The target is a globin family profile domain-containing protein.

Target sequence: MKLSDLLSIHESLELAAERVDDLVPLVYERFFALRPDARALFGNDALGRGRMFNETLTMILECTQEVGYLEGIVEREVGDHREYGATLSMYESYFEAVVQAMQDAVGESWTPSHEESWRRQLKHLMSIVARHAQIADGPLNH

Starting minibinder: SRRELKFMLLYYIIKFLLSQGLTPEELEDFEEELIEVMKELGYEEEVIDIVVDMVKETYEIYIKNGTVSLSEIVKITDIYADRIEEAEDN

The two are predicted to dock like this:
Amino acid sequence: MKLSDLLSIHESLELAAERVDDLVPLVYERFFALRPDARALFGNDALGRGRMFNETLTMILECTQEVGYLEGIVEREVGDHREYGATLSMYESYFEAVVQAMQDAVGESWTPSHEESWRRQLKHLMSIVARHAQIADGPLNH
Amino acid sequence: SRRELKFMLLYYIIKFLLSQGLTPEELEDFEEELIEVMKELGYEEEVIDIVVDMVKETYEIYIKNGTVSLSEIVKITDIYADRIEEAEDN
């Protein structure tokens, strides 16, 4: 991750915090619009939804850190959500919902730089998620 | 909260700094990029100066000891987050 991506993402979070009280409902409203089947999995667990969003922020910001630490967090989350029946395409839809919620919250102050920084980091995170999903489904895990 | 966001910003700037393994010469370039990007994003000069001071203090510990412990990072982050809040309140 570049320093400019770290700073741009954080500045967008500061803008969002000035404009909305809680991003989590915005994220999940968009997530459930994209993936109605996810509502049965996550719709009745407000604390779980908040936890997942906070961990998502941590993972995006941690992408400058030791790879093993970030991958350890992702491995735990992927394993937990597999038990709930979450799929790889649900993660893609969730990350899209995060970007859309940020764009909505920041509004007219949302820039192409914000968009590119968020999408770059979420693409990196998605690649790690996909790798751990494949490892977990390998022959050794049967 | 805004205080938690300030903490997160400073905390991750420090972690990013330390991940780079900079030489003293490279630190100057890092500081210039930090200043340039923060100005472009619209941060006030007083806030930028505080963040640069934090980077310098953290780097001095890193060079002296070869590492900066988690407890040191948290303490530095708290101190400089307080300074930013004081600057913004005045």

All structures and binding outcomes here come from computation rather than measurement.

## Candidate 1: L5R and M8N

Swapping L5R and M8N into the binder's first helix leaves its ranking about level with the template, the best design so far and for now the starting one. Leu5 lies against the target's Leu13 and Glu14, with a backbone hydrogen bond to His10. Arg5 instead reaches Ala17 and forms a salt bridge with Glu14, while binder Tyr43 loses its hydrogen bond to that glutamate, so the changes may cancel. Position 8 stays marginal.

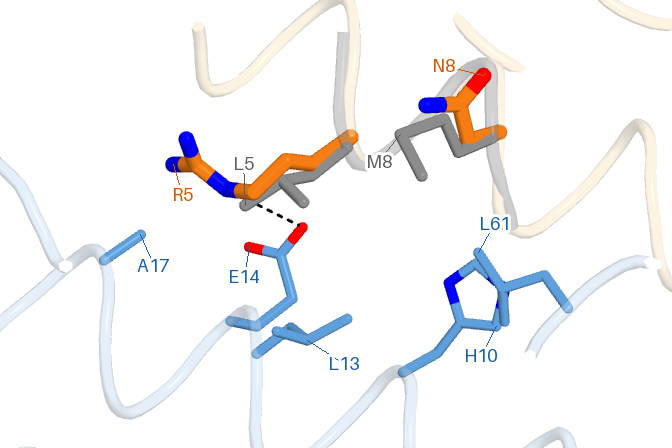
L5R and M8N near target His10, Leu13 and Glu14, with old side chains gray, new ones orange and target residues blue. Here and below, any dashes link polar atoms that lie close in one sampled model; the text follows the consensus of the predictions, so the two can differ.

## Candidate 2: M8F and I13Q

With M8F and I13Q, predicted affinity falls sharply, and no reliable binding pose emerges. In the template, Met8 only grazes the target, but Ile13 rests against target Leu7. A polar glutamine probably suits that greasy contact poorly, though the bulky Phe8 could also be responsible.

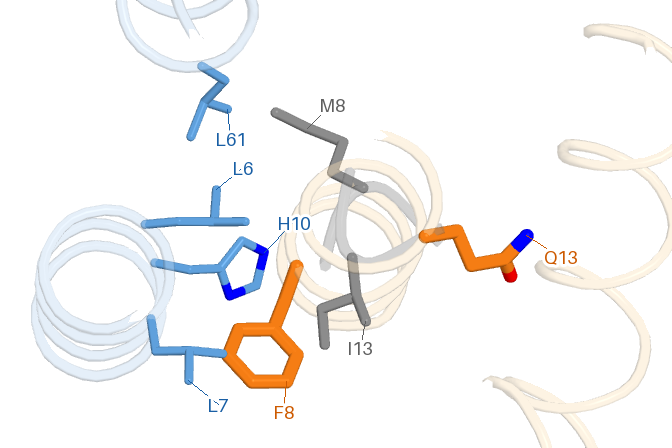
I13Q and M8F overlaid on the template's pose, near target Leu7, His10 and Leu61.

## Candidate 3: L5R and L41I

Pairing L5R with L41I makes no appreciable difference to the ranking, and the template stays. Arg5 again bridges to target Glu14 as binder Tyr43 loses its hydrogen bond there. On the second helix, Ile41 keeps leucine's contacts with target Leu7 and Glu11 but drops Ser8, and binder Leu34 slips off Leu7.

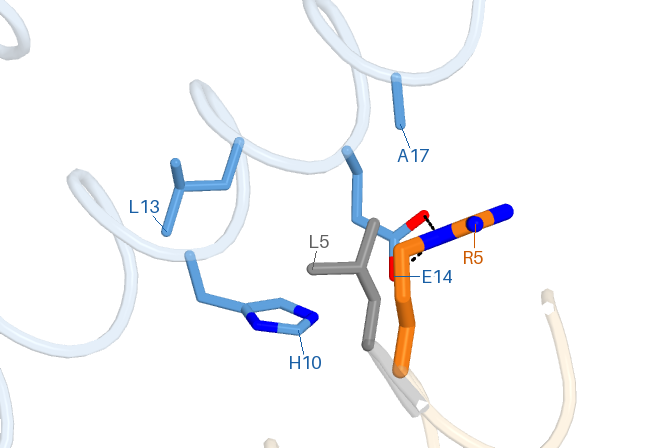
L5R beside target His10, Leu13, Glu14 and Ala17.

## Candidate 4: L5Y and Y43V

L5Y plus Y43V ranks far worse. The template's Leu5 and the loop residue Tyr43 both touch target Glu14, the latter through a hydrogen bond that valine cannot make. The candidate has no dependable pose, so the cost could lie with that loss, the larger ring at 5, or both.

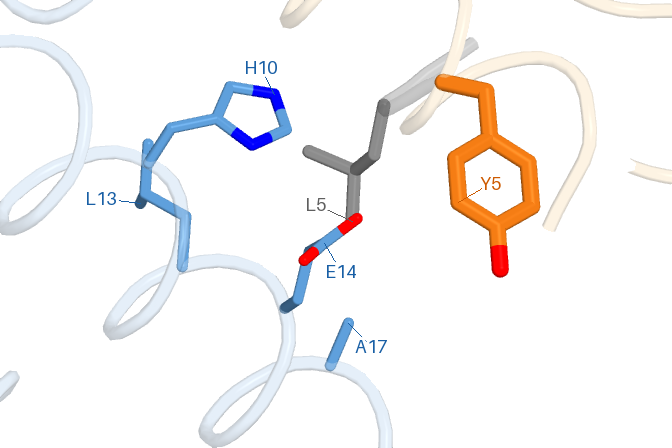
L5Y overlaid on the template's pose, near target Leu13 and Glu14.

## Candidate 5: R2T, L5Y, L9H and L41T

Together, R2T, L5Y, L9H and L41T are predicted to destabilize the complex severely, leaving its arrangement uncertain. Arg2 has no consistent target contact, but the leucines do: Leu5 and Leu9 around target His10, and Leu41 at Leu7, Ser8 and Glu11. Making all of them more polar plausibly weakens the packing of both helices.

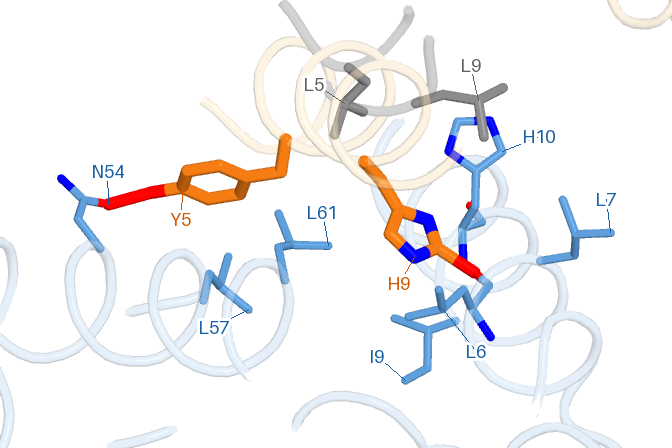
L5Y and L9H, shown with target residues including Leu6, Leu7, His10 and Leu61.

## Candidate 6: F30Y and L34R

The F30Y and L34R candidate ranks worse. On the template's second helix, Phe30 and Leu34 cover target Leu3, and Leu34 also reaches Leu7. The binder now adopts another pose, in which neither new residue keeps a target contact. A hydroxyl and a charge are probably unwelcome on this hydrophobic patch.

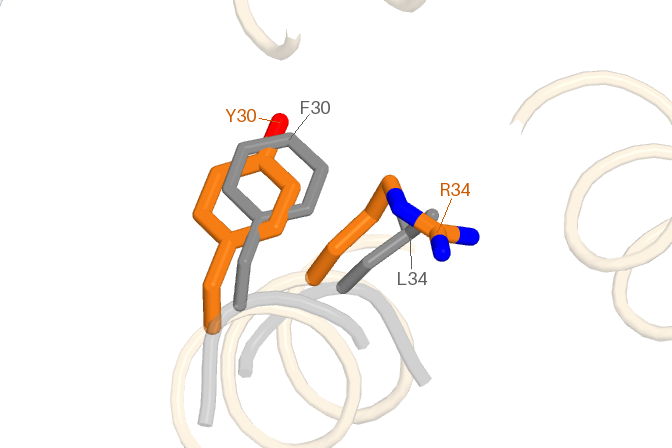
L34R and F30Y with the old binder overlaid on the new pose, where no target residue is near enough to draw.

## Candidate 7: R2Q, L5F, E33D and M38I

Predicted affinity falls steeply with R2Q, L5F, E33D and M38I, and the pose cannot be trusted. In the template, Glu33 leans on target Leu3, which the shorter aspartate may not reach, while Arg2 and Met38 touch little or nothing. Every candidate with an aromatic ring at 5 has fared badly, though always alongside other swaps.

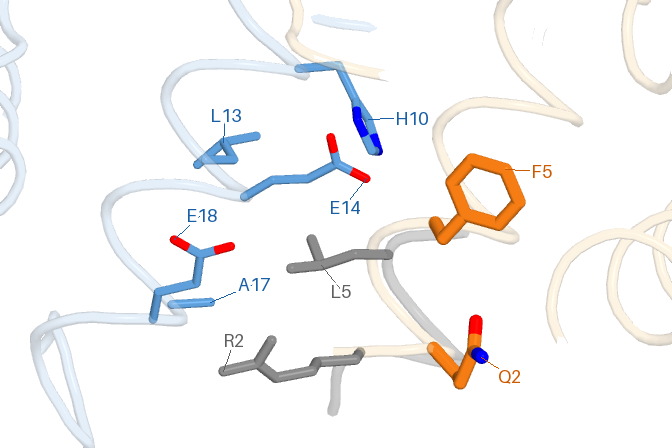
L5F and R2Q overlaid on the template's pose, near target Leu13, Glu14 and Glu18.

## Candidate 8: Y12R and K15W

Y12R with K15W ranks below the template. Tyr12 sits against target Leu6, Leu61 and Glu62; Arg12 keeps the leucines, trades Glu62 for Cys63 and hydrogen-bonds to the Leu61 backbone. Trp15 meets target Thr64 but gives up lysine's salt bridge with Glu62. The new contacts apparently fail to repay what is lost.

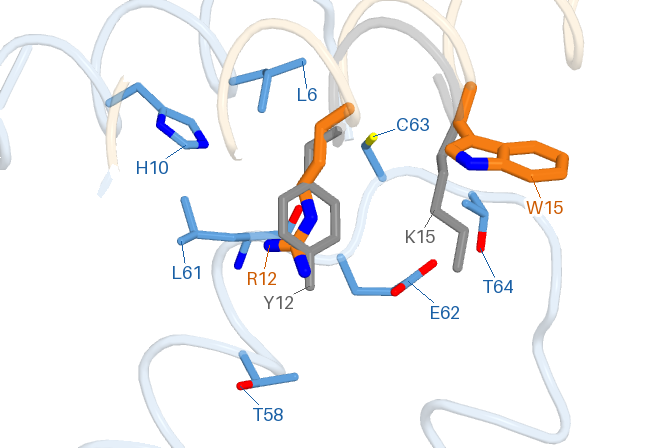
Y12R and K15W near target Leu6, Leu61, Glu62 and Thr64.

## Candidate 9: L5P, K6L, F16Y and L34V

The set L5P, K6L, F16Y and L34V is predicted to destabilize the complex. Tyr16 keeps phenylalanine's contacts and adds hydrogen bonds to the backbone of target Met1 and Leu3. However, Pro5, a poor helix former, retains only target Glu14, and Val34 no longer reaches Leu7. The salt bridges from binder Lys6 to Glu14 and Lys15 to Glu62 also vanish. These losses could mask any benefit from Tyr16.

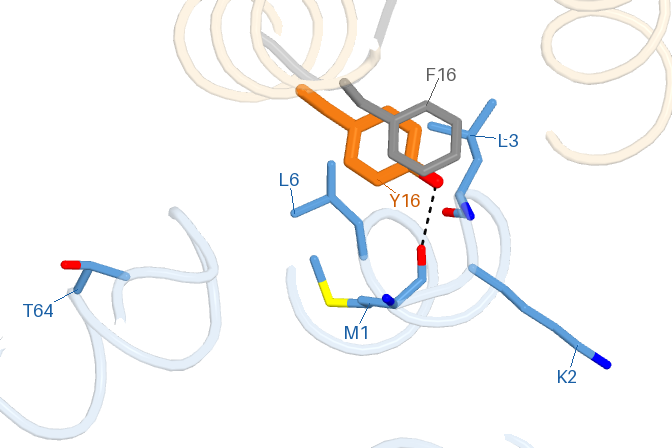
F16Y beside target Met1, Lys2, Leu3 and Leu6.

## Candidate 10: L34F and L41T

Combining L34F and L41T ranks worse, with no convincing pose. Both template leucines touch target Leu7 from the second helix. Phenylalanine may crowd that surface, while threonine offers less hydrophobic area, and either could explain the result.

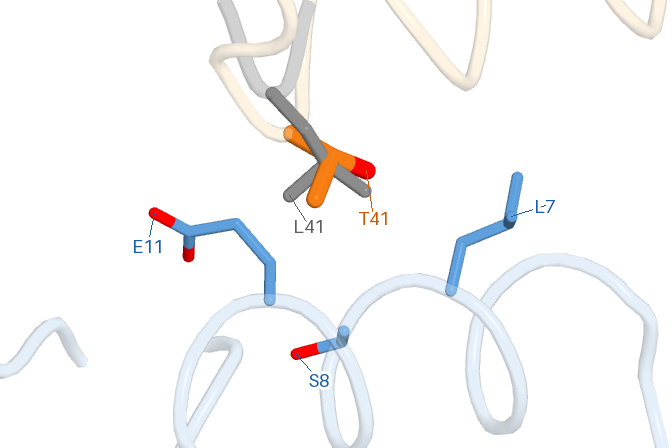
L41T near target Leu7, Ser8 and Glu11.

## Candidate 11: L9Y and K15N

Predicted affinity falls when L9Y and K15N go in. Tyr9 stays against target His10 and gains Leu7, but lacks Leu9's backbone hydrogen bond to the histidine, and binder Leu5 comes away from Glu14. Short, neutral Asn15 loses the salt bridge to target Glu62 with nothing in exchange, which may add to the cost.

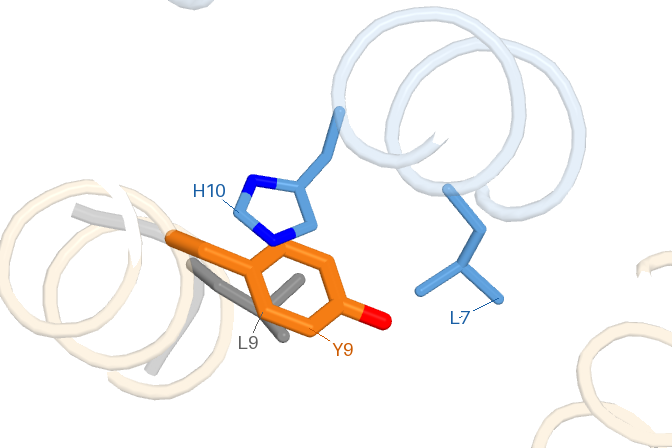
L9Y next to target Leu7 and His10.

## Candidate 12: Y12D and S19A

Y12D with S19A ranks better and becomes the template. Asp12 gives up tyrosine's contacts with target Leu61 and Glu62, keeps Leu6 and gains a hydrogen bond to His10. A carboxylate is a natural partner for histidine, so this is a plausible source of the gain. Ala19 loses serine's faint touch on target Thr64, but alanine favors helices and may contribute too.

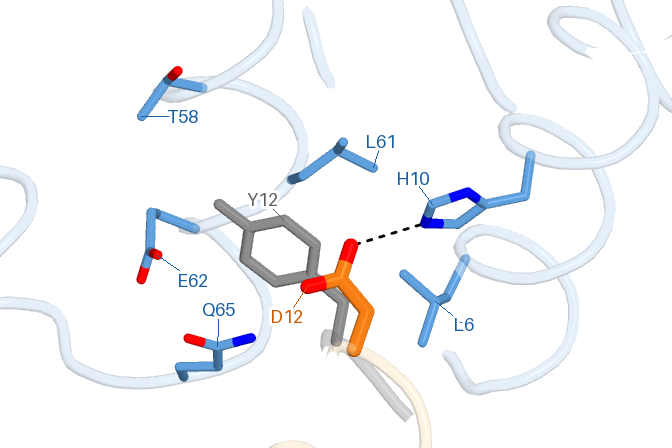
Y12D among target Leu6, His10, Leu61 and Glu62.

## Candidate 13: L5R, M8N, V37L and L41I

L5R, M8N, V37L and L41I are together predicted to stabilize the complex, and all carry forward. Leu37 keeps valine's contacts with target Ser4 and Leu7 and extends to Leu3. Arg5 adds Ala17 and a salt bridge to target Glu14, while binder Lys6 loses its own. Asn8 remains peripheral and Ile41 drops target Ser8; binder Leu34 and Tyr43 let go of Leu7 and Glu11, respectively.

The swaps other than V37L were neutral in earlier pairs, which makes the longer Leu37 an attractive explanation. The template has changed since then, however, so its effect is not isolated.

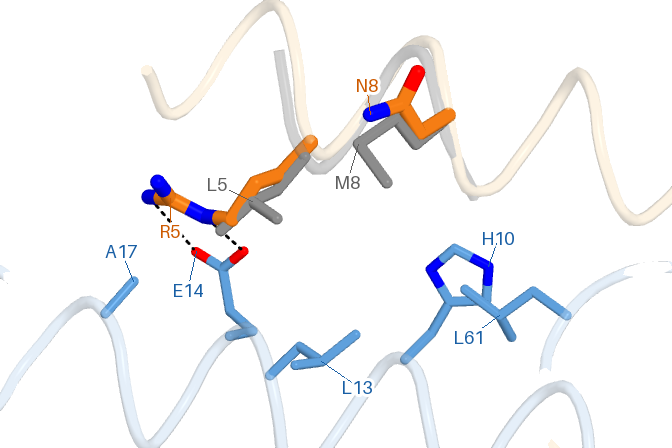
L5R and M8N near target His10, Glu14, Ala17 and Leu61.

## Candidate 14: R2K and K15Q

With R2K and K15Q, predicted affinity rises, and this becomes the template. Lys2 brushes target Glu14 just as arginine does. Lys15 by now rests on target Thr64 with no salt bridge to Glu62, so glutamine keeps the contact without sacrificing an ion pair. The contacts do not explain the gain.

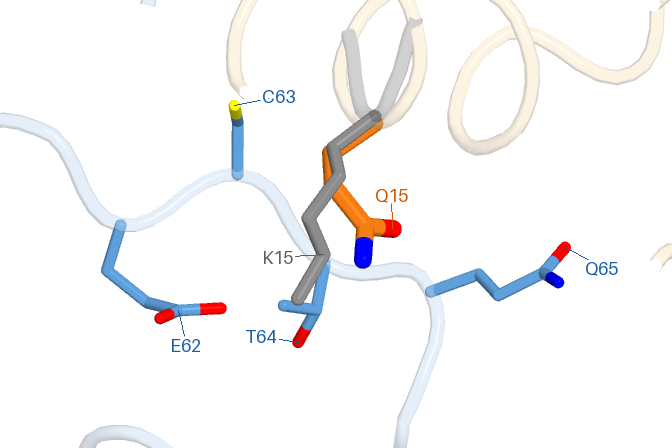
K15Q beside target Glu62, Cys63, Thr64 and Gln65.

## Candidate 15: L9V and D12N

The L9V and D12N candidate ranks worse. Val9 still touches target His10, and Asn12 preserves both the Leu6 contact and the hydrogen bond to His10. With the partners unchanged, the cause may be subtler: a neutral amide could hold the histidine less firmly, or the smaller valine could suit the helix less well.

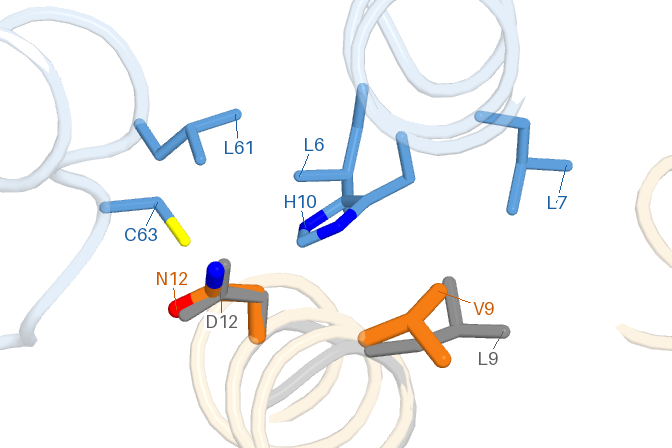
D12N and L9V near target Leu6, Leu7 and His10.

## Candidate 16: N8T and A19F

Adding N8T and A19F is predicted to destabilize the complex. Thr8 sits more firmly against target His10 than asparagine does, and Phe19 lies on the loop residues Thr64 and Gln65, which alanine only skims. The closer contacts do not account for the decline, though a large hydrophobic ring may be ill suited to that polar loop.

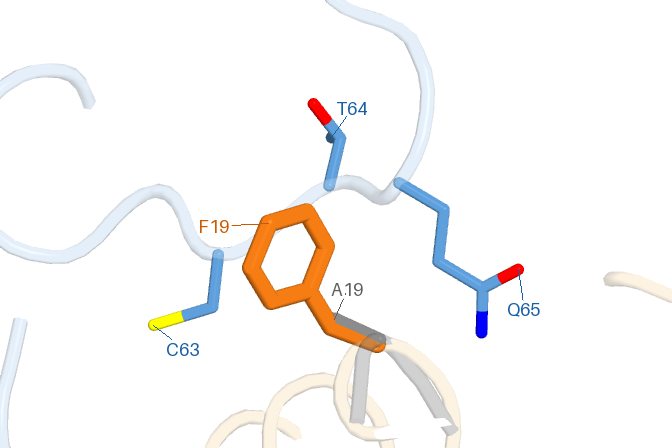
A19F near target Cys63, Thr64 and Gln65.

## The resulting design

Candidate 14 is the best overall, ranking far better than the start, with a confidently predicted interface. It carries R2K, L5R, M8N, Y12D, K15Q, S19A, V37L and L41I.

Final sequence: SKRERKFNLLYDIIQFLLAQGLTPEELEDFEEELIELMKEIGYEEEVIDIVVDMVKETYEIYIKNGTVSLSEIVKITDIYADRIEEAEDN

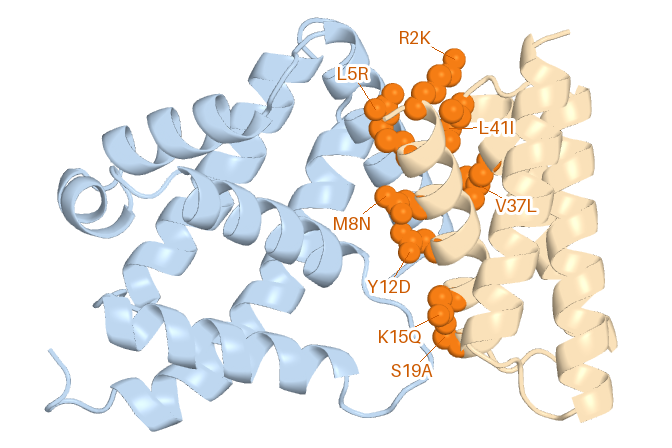
The final complex, with the target pale blue, the binder pale orange and side chains that differ from the start as orange spheres.

The predictions favor hydrophobic cover for the target's Leu3, Leu6 and Leu7. The binder's first helix supplies Ile13 and Phe16, and its second supplies Phe30, Leu34, Leu37 and Ile41, with Glu33 also resting on Leu3.

Beside that patch, they favor matched polar partners: Asp12 hydrogen-bonding to target His10, with Leu9 alongside, and Arg5 pairing with target Glu14, although the arginine brought no gain in its earlier pairings. Near target Thr64, the best design uses neutral Gln15 and small Ala19.

The predictions disfavor candidates with more polar residues at binder positions 13, 30, 34 or 41, an aromatic ring or proline at 5, replacements for Leu9, or bulky rings at 15 and 19. Every swap came with others, so these are trends across combinations, and extra contacts alone do not guarantee a better predicted complex.